# A nanobody against a VOC domain-containing protein

The binder covers a largely nonpolar patch of strands and adjoining loops in the C-terminal part of its target, a VOC domain-containing protein from Bacillales. All structures and binding changes described here come from a computational model that evaluates predicted interfaces, and none is measured.

Target sequence: MISKIGQIMVYVNDQDQAVKFWTEMVGFQVIAEENNGEMRWIEIAPTKEAETSIILHDKELVAKMSPGLHLGTPSLMFFTENFEALHSHLTSHNITVGEVVTMPSGRVFNFADYEENYFAVMEK

Starting nanobody: QVQLVESGGGLVQAGGSLRLSCAASGFTVSGRSMYWYRQAPGKEREWVAAIYSVGDRTEYADSVKGRFTISRDNAKNTVYLQMNSLKPEDTAVYYCYVLMSLQYWGQGTQVTVSA

The two are predicted to dock like this:
């Protein structure tokens, strides 16, 4: 039986810019980075103790090595205990953010990375 | 291309009824959480009703509970808001909304309830 979701693959055109975005704008940490000479693998997560991490992969290289793999950005909902601080930080750095919408479950907005991939975040 | 188009608004006397429609294209409403919001002049947009992806469970703001009913017709790819026992304070532009990786709003439909 599956016990957890361990890693989520996010495919990007520029891994260095993606790391910069996720660390500086969103506050993730680089957990590990490996390079086998053909492929660079960057693991990021909110904390080192996070149960699930994101793997940033080079989109063009993965398309070549795994033809037919769907490389689109998955629909991800992040949770935060620092909703207003995150929103202000992204806004003050001119990151694309959507409207703050109040749902029964809490407040939500979406934001775009440097490559126009969108992610949602909900207040915990 | 995802699009939401509301219709069915109009002028109605207090105590009357209206049914709003939200026609969706570019995605299927089946299996999606769909929402109605409203905005009165000079006020912030407020949540009215939700129909959730699992089991078509519904939820309503306290101000409309018992009077409004959200539903969907998967064959028509349309979400409805049945509004009964309308009050002047229900006067607003009503919006359909869905959140996927992007937020999508319809253009809104005006509901005016006269005393």
């Amino acid at each position: 039986m599956i016990s957890k979701i361990g890693q989520i693959m996010v495919y990007v055109n520029d891994q260095d810019q993606a790391v910069k975005f996720w660390t500086e704008m969103v506050g993730f940490q680089v957990i590990a980075e490996e390079n086998n000479g053909e492929m660079r693998w960057i693991e990021i997560a909110p904390t080192k103790e996070a149960e699930t991490s994101i793997i940033l992969h080079d989109k063009e290289l993965v398309a070549k090595m795994s033809p037919g793999l769907h490389l689109g950005t998955p629909s991800l909902m992040f949770f935060t205990e620092n909703f207003e601080a995150l929103h202000s930080h992204l806004t003050s750095h001119n990151i694309t953010v959507g409207e703050v919408v109040t749902m029964p479950s809490g407040r939500v907005f979406n934001f775009a990375d440097y490559e126009e991939n969108y992610f949602a975040v909900m207040e915990k | 291309q995802v699009q939401l188009v509301e219709s069915g608004g109009g002028l109605v006397q207090a105590g009357g009824s209206l049914r709003l429609s939200c026609a969706a294209s570019g995605f299927t409403v089946s299996g999606r959480s769909m929402y109605w919001y409203r905005q009165a002049p000079g006020k912030e947009r407020e949540w009215v009703a939700a129909i959730y992806s699992v089991g078509d469970r519904t939820e309503y703001a306290d101000s409309v509970k018992g009077r409004f009913t959200i539903s969907r017709d998967n064959a028509k790819n349309t979400v409805y808001l049945q509004m009964n026992s309308l009050k002047p304070e229900d006067t607003a532009v009503y919006y359909c909304y869905v959140l996927m990786s992007l937020q999508y709003w319809g253009q809104g439909t005006q509901v005016t309830v006269s005393a």

Numbering is sequential along each chain and follows no antibody scheme. Substitutions are always in the binder, and target residues are marked as such. Each trial modifies the working design, the best so far, and is compared with it.

## CDR3 and the target strands

Trial 1, L102S/Q103L in the form L102->S/Q103->L, is predicted to weaken binding greatly. In the starting CDR3, L102 rests against target Y118, while Q103 touches target N110 and hydrogen-bonds to the backbone of target E99. The variant has no reliable pose. Serine offers little nonpolar surface and leucine has no hydrogen-bonding side chain, so either could be responsible.

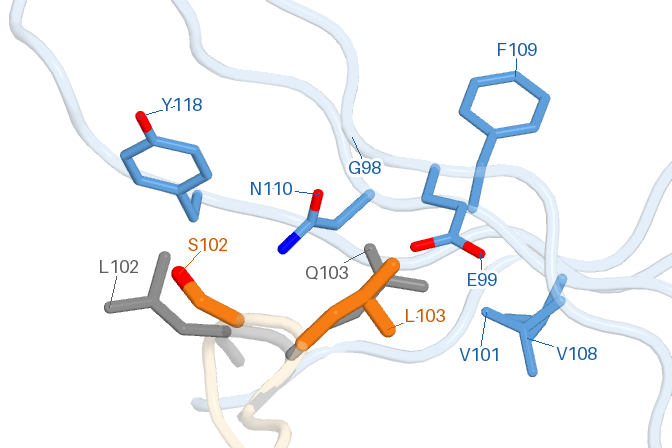
Q103->L/L102->S overlaid on the earlier pose near target E99, N110 and Y118, with old side chains gray, new ones orange and target residues blue. Throughout, dashed lines are the polar contacts of just the one model drawn; only those that persist from model to model count as bonds in the text.

Trial 2 makes Y97->Q/L99->V/L102->S, for a large predicted loss. Within CDR3, Y97 lies on target V101 and M103, and L99 on target M103 and V108. The model cannot place the variant with confidence, plausibly because all three replacements take away hydrophobic surface.

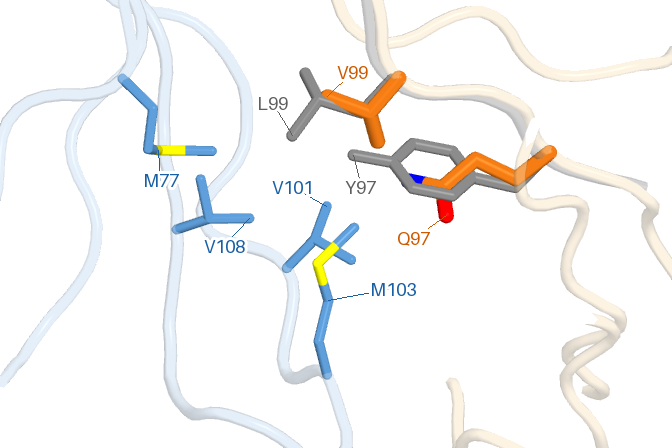
L99->V/Y97->Q overlaid on the earlier pose beside target V101, M103 and V108.

With S30->K/L99->F/L102->W in trial 3, predicted affinity is higher. F99 keeps the leucine's contacts and adds target F109, N110 and A120. W102 extends beyond target Y118 to T96, V97, G98, N110 and F111. Binder Q103 gains a hydrogen bond to target N110, while binder W105 loses one to target E99. CDR1 position 30 makes no lasting contact either way, so the broader aromatic packing probably explains the gain. This becomes the working design.

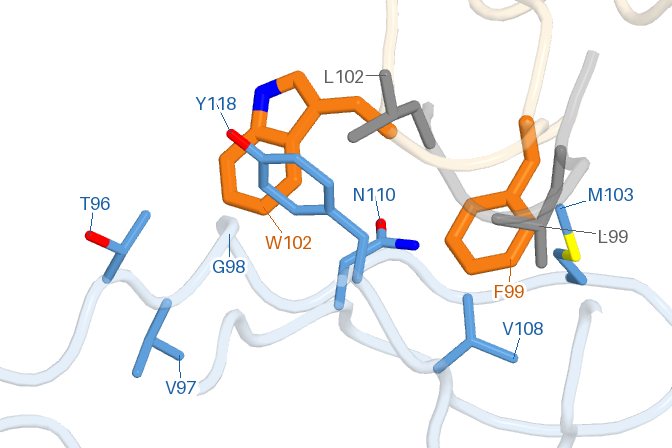
L99->F/L102->W among target T96, G98, M103, V108, N110 and Y118.

## CDR3 and the neighboring loops

Trial 4, Y35->R/Y52->D/F99->W, is predicted to impair binding severely. Y35 in CDR1 sits against target M103, and Y52 in CDR2 grazes target P104. No dependable pose emerges. Charges near these nonpolar residues may be costly, or tryptophan may be too large for the space F99 fills.

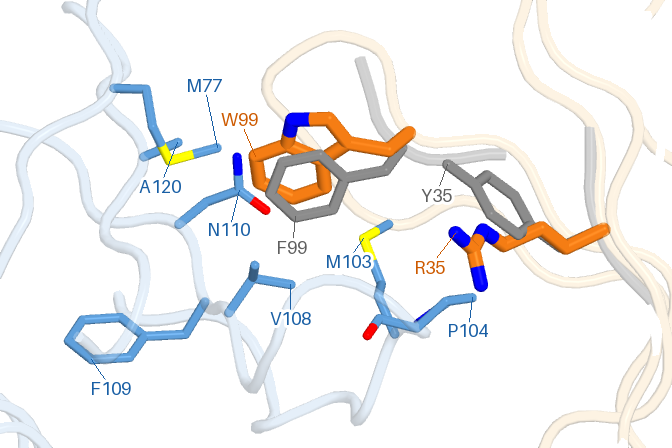
F99->W/Y35->R overlaid on the earlier pose near target M103, P104, V108 and A120.

Y97->N/S101->Y, in trial 5, gives much lower predicted affinity. The working design has Y97 against target V101 and a backbone hydrogen bond from S101 to target N110. The variant's placement is uncertain. As in trial 2, a polar amide replaces the ring at 97, though the bulky tyrosine at 101 could also contribute.

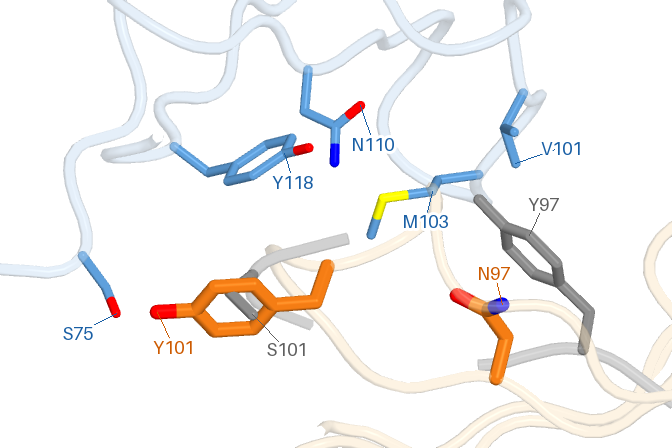
S101->Y/Y97->N near target S75, V101, N110 and Y118.

For trial 6, Y52->L/W102->Y, the model predicts a large loss and finds no convincing pose. Y52 has only marginal contact with target P104, whereas W102 spans the target from the T96–G98 loop to Y118. This suggests that a single ring cannot replace the indole, although the two substitutions are not separated.

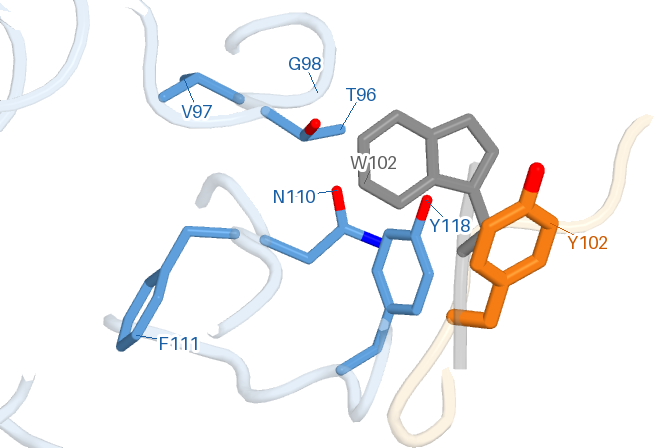
W102->Y beside target T96, V97, G98, F111 and Y118.

Trial 7 introduces F99->R/S101->N/W102->D and is predicted to weaken binding sharply. Both aromatics acquired in trial 3 give way to charged side chains, and the pose becomes unreliable. Burying charge against residues such as target V108 and F111 is probably unfavorable.

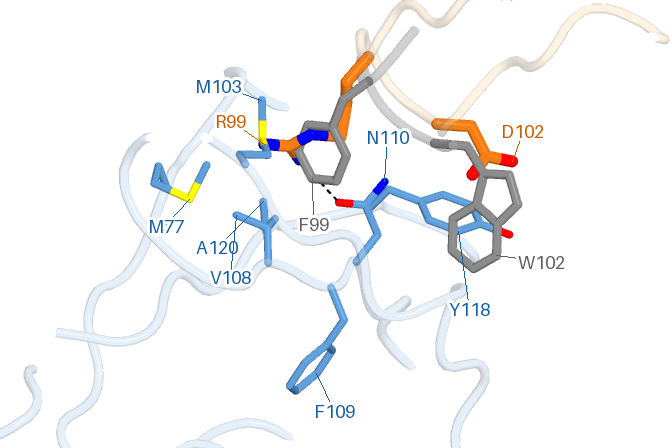
F99->R/W102->D near target M103, V108, N110 and Y118.

Y35->F/M100->T/S101->K leaves predicted affinity essentially unchanged in trial 8. F35 meets target M103 as the tyrosine did, so the hydroxyl seems dispensable. T100, like the methionine, only brushes target N110. K101 preserves the backbone hydrogen bond to target N110 and adds contact with target Y118, without net benefit. The working design stays as it is.

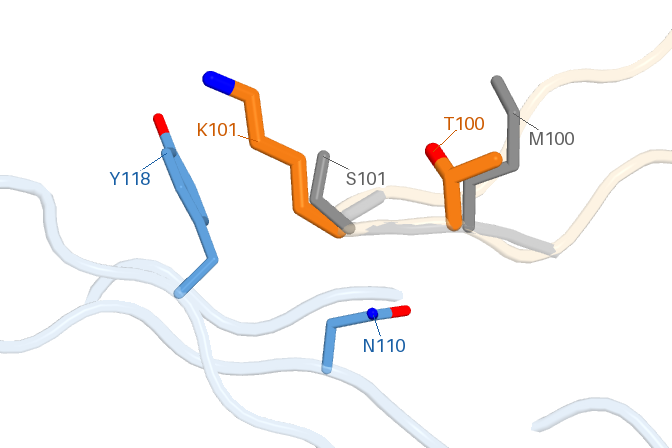
S101->K/M100->T next to target N110 and Y118.

In trial 9, Y35->H/Y97->W is predicted to strengthen binding. Y97 at this stage reaches only target V101, but W97 also covers target M103 and V108, while H35 largely withdraws from target M103. Binder M100 gains a backbone hydrogen bond to target N110, and binder W105 recovers its bond to target E99. The larger indole is a likely contributor, perhaps with histidine making room. Both substitutions are carried forward.

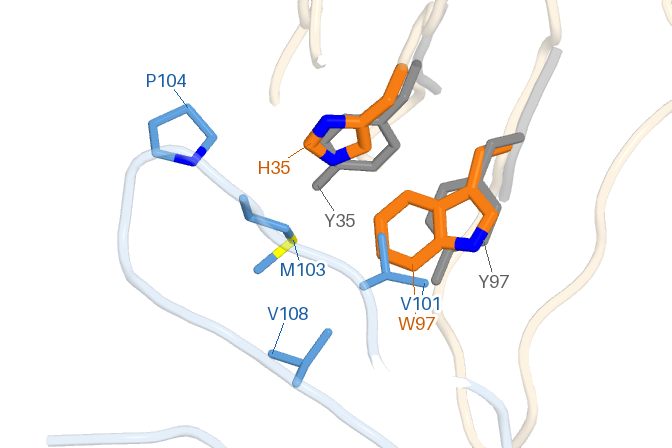
Y97->W/Y35->H against target V101, M103, P104 and V108.

Trial 10, V29->E/R32->P/M100->R, brings a predicted gain. CDR1 positions 29 and 32 have no persistent target contact before or after, and R100 keeps the methionine's backbone bond to target N110. Binder S101 now leans on target Y118, but the contacts do not clearly explain the result. All three join the working design.

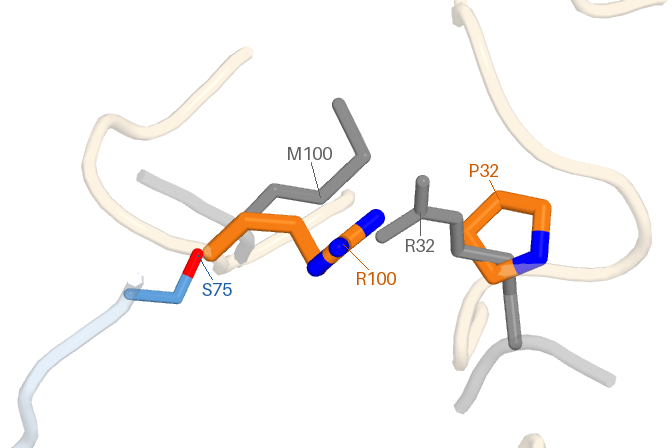
M100->R/R32->P, shown with target S75.

## The CDR3 tip and the interface rim

With E59->T/S101->G/W102->M in trial 11, predicted affinity falls steeply. In CDR2, T59 loses the glutamate's contact with target P104. G101 keeps the backbone bond but lacks the serine's hydrogen bond to target S75 and its contact with target Y118. M102 retains only target Y118. Binder F99 also leaves target F109, and binder R100 and W105 lose hydrogen bonds, suggesting a wider loosening.

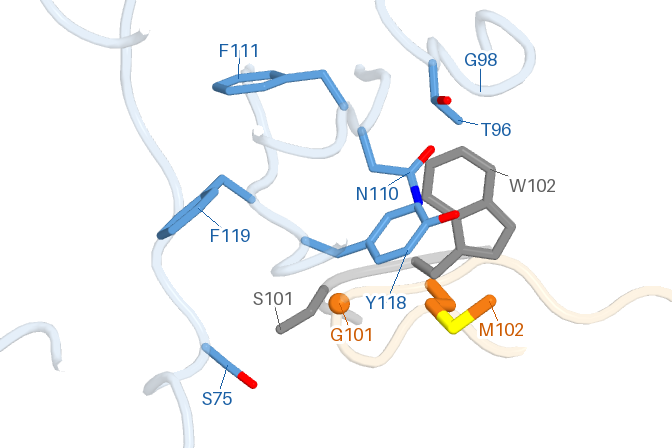
W102->M/S101->G near target S75, T96, G98, N110 and Y118.

Trial 12 tests S101->V/Q103->W, and the predicted loss is large. The serine hydrogen-bonds to target S75, and the glutamine to target N110 and the backbone of target E99. The variant has no trustworthy pose. Both replacements are more hydrophobic and may be unable to maintain these polar links.

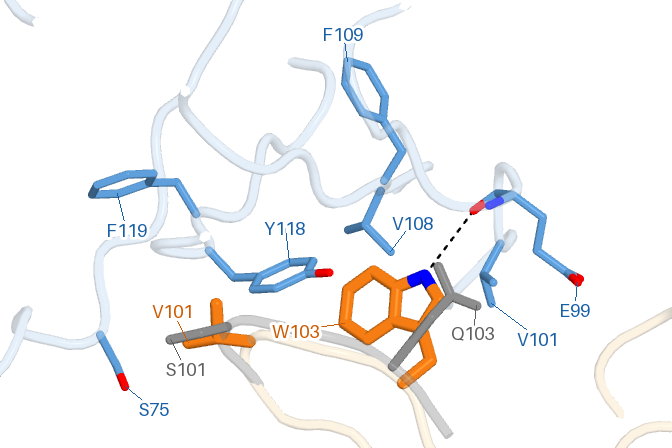
Q103->W/S101->V near target S75, E99, V101 and Y118.

S101->F/W102->L, in trial 13, is predicted to impair binding heavily. F101 keeps the backbone bond to target N110 but only presses against target S75, and L102 reaches just target Y118. Binder W97 loses target V108, and binder F99 loses target F109 and M77, which it also touches in the working design. As with methionine, hydrophobicity at 102 seems insufficient without the indole's breadth.

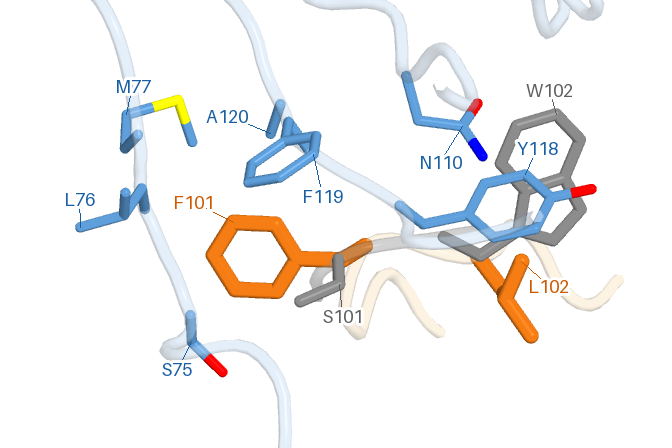
S101->F/W102->L beside target S75, M77, N110 and Y118.

Predicted affinity for trial 14, F99->Y/S101->L/Q103->E, is far lower, and the pose is unresolved. Tyrosine adds a hydroxyl where F99 meets target M77, V108 and A120. Leucine removes the hydroxyl that bonds to target S75, and glutamate puts negative charge near target E99. Any of these could be at fault.

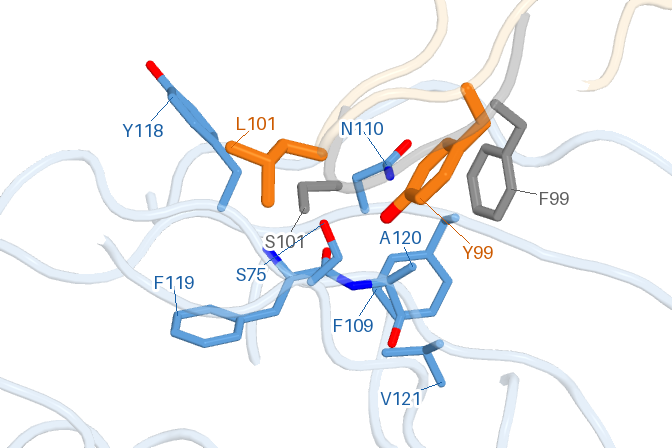
F99->Y/S101->L overlaid on the earlier pose near target S75, F109, N110 and A120.

Trial 15, F99->L/S101->F, produces a large predicted loss, with no reliable placement. Leucine at 99 covered less of the target strands in the starting design, and phenylalanine at 101 cannot supply the serine's bond to target S75. Both may matter.

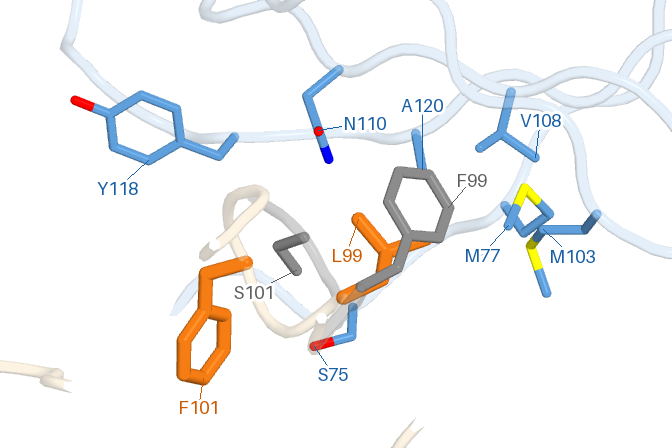
F99->L/S101->F near target S75, M77, V108 and N110.

In trial 16, E59->F/R100->Y is predicted to weaken binding. Y100 preserves the backbone bond to target N110, but F59, like threonine earlier, has no lasting contact with target P104. That lost rim contact may explain the decline, though removing the arginine could also count.

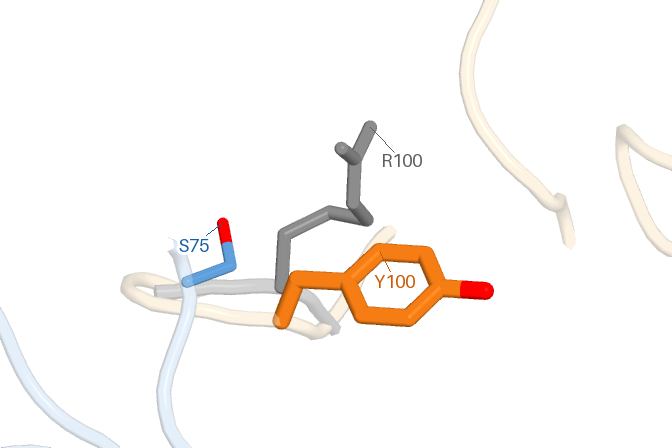
R100->Y, shown with target S75.

G31->N/H35->Y/W102->G gives much lower predicted affinity in trial 17. CDR1 position 31 stays clear of the target, and Y35 regains packing on target M103. G102, however, merely skims target N110. Binder F99 loses target M77, and binder R100 and S101 lose their bonds to target N110 and S75, respectively. Removing the indole is the likeliest cause.

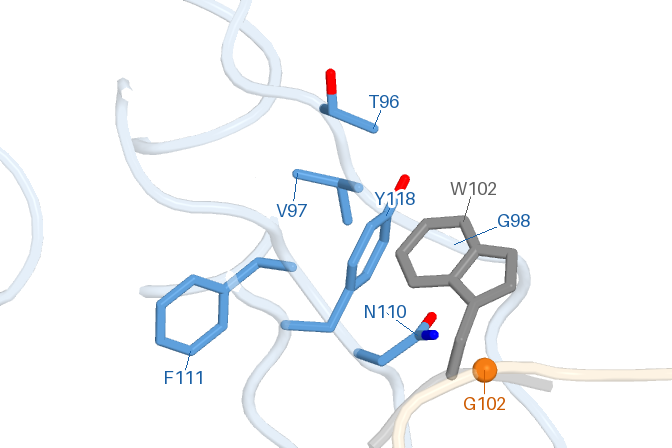
W102->G beside target T96, V97, G98, F111 and Y118.

## The interface as a whole

The best design is that of trial 10, carrying V29->E/S30->K/R32->P/Y35->H/Y97->W/L99->F/M100->R/L102->W. Its predicted affinity is far higher than that of the starting nanobody, and the modelled interface is moderately confident.

Final sequence: QVQLVESGGGLVQAGGSLRLSCAASGFTEKGPSMHWYRQAPGKEREWVAAIYSVGDRTEYADSVKGRFTISRDNAKNTVYLQMNSLKPEDTAVYYCWVFRSWQYWGQGTQVTVSA

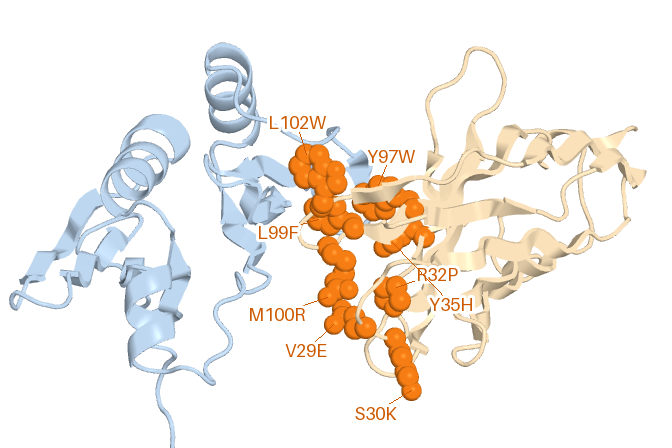
The final complex, with the target pale blue, the binder pale orange and side chains that differ from the start as orange spheres.

The predictions favor three CDR3 aromatics: W97 over target V101, M103 and V108; F99 against target M77, V108, F109, N110 and A120; and W102 between the target's T96–G98 loop and Y118. Polar side chains complete the fit, with binder S101 bonding to target S75 and binder Q103 to target E99 and N110. Positions 100 and 101 bond to target N110 through their backbones, and an earlier design tolerates threonine and lysine there.

Around this core, binder E59 and framework W47 meet target P104. Framework Y37 and W105 lie on target V101, and R45 forms a salt bridge with target E99. These framework positions are never varied.

The predictions argue against smaller or charged residues at the three aromatic positions, tyrosine or tryptophan at 99, hydrophobic replacements at 101 and 103, and giving up E59. Every trial combines substitutions, so each single-position preference remains an inference.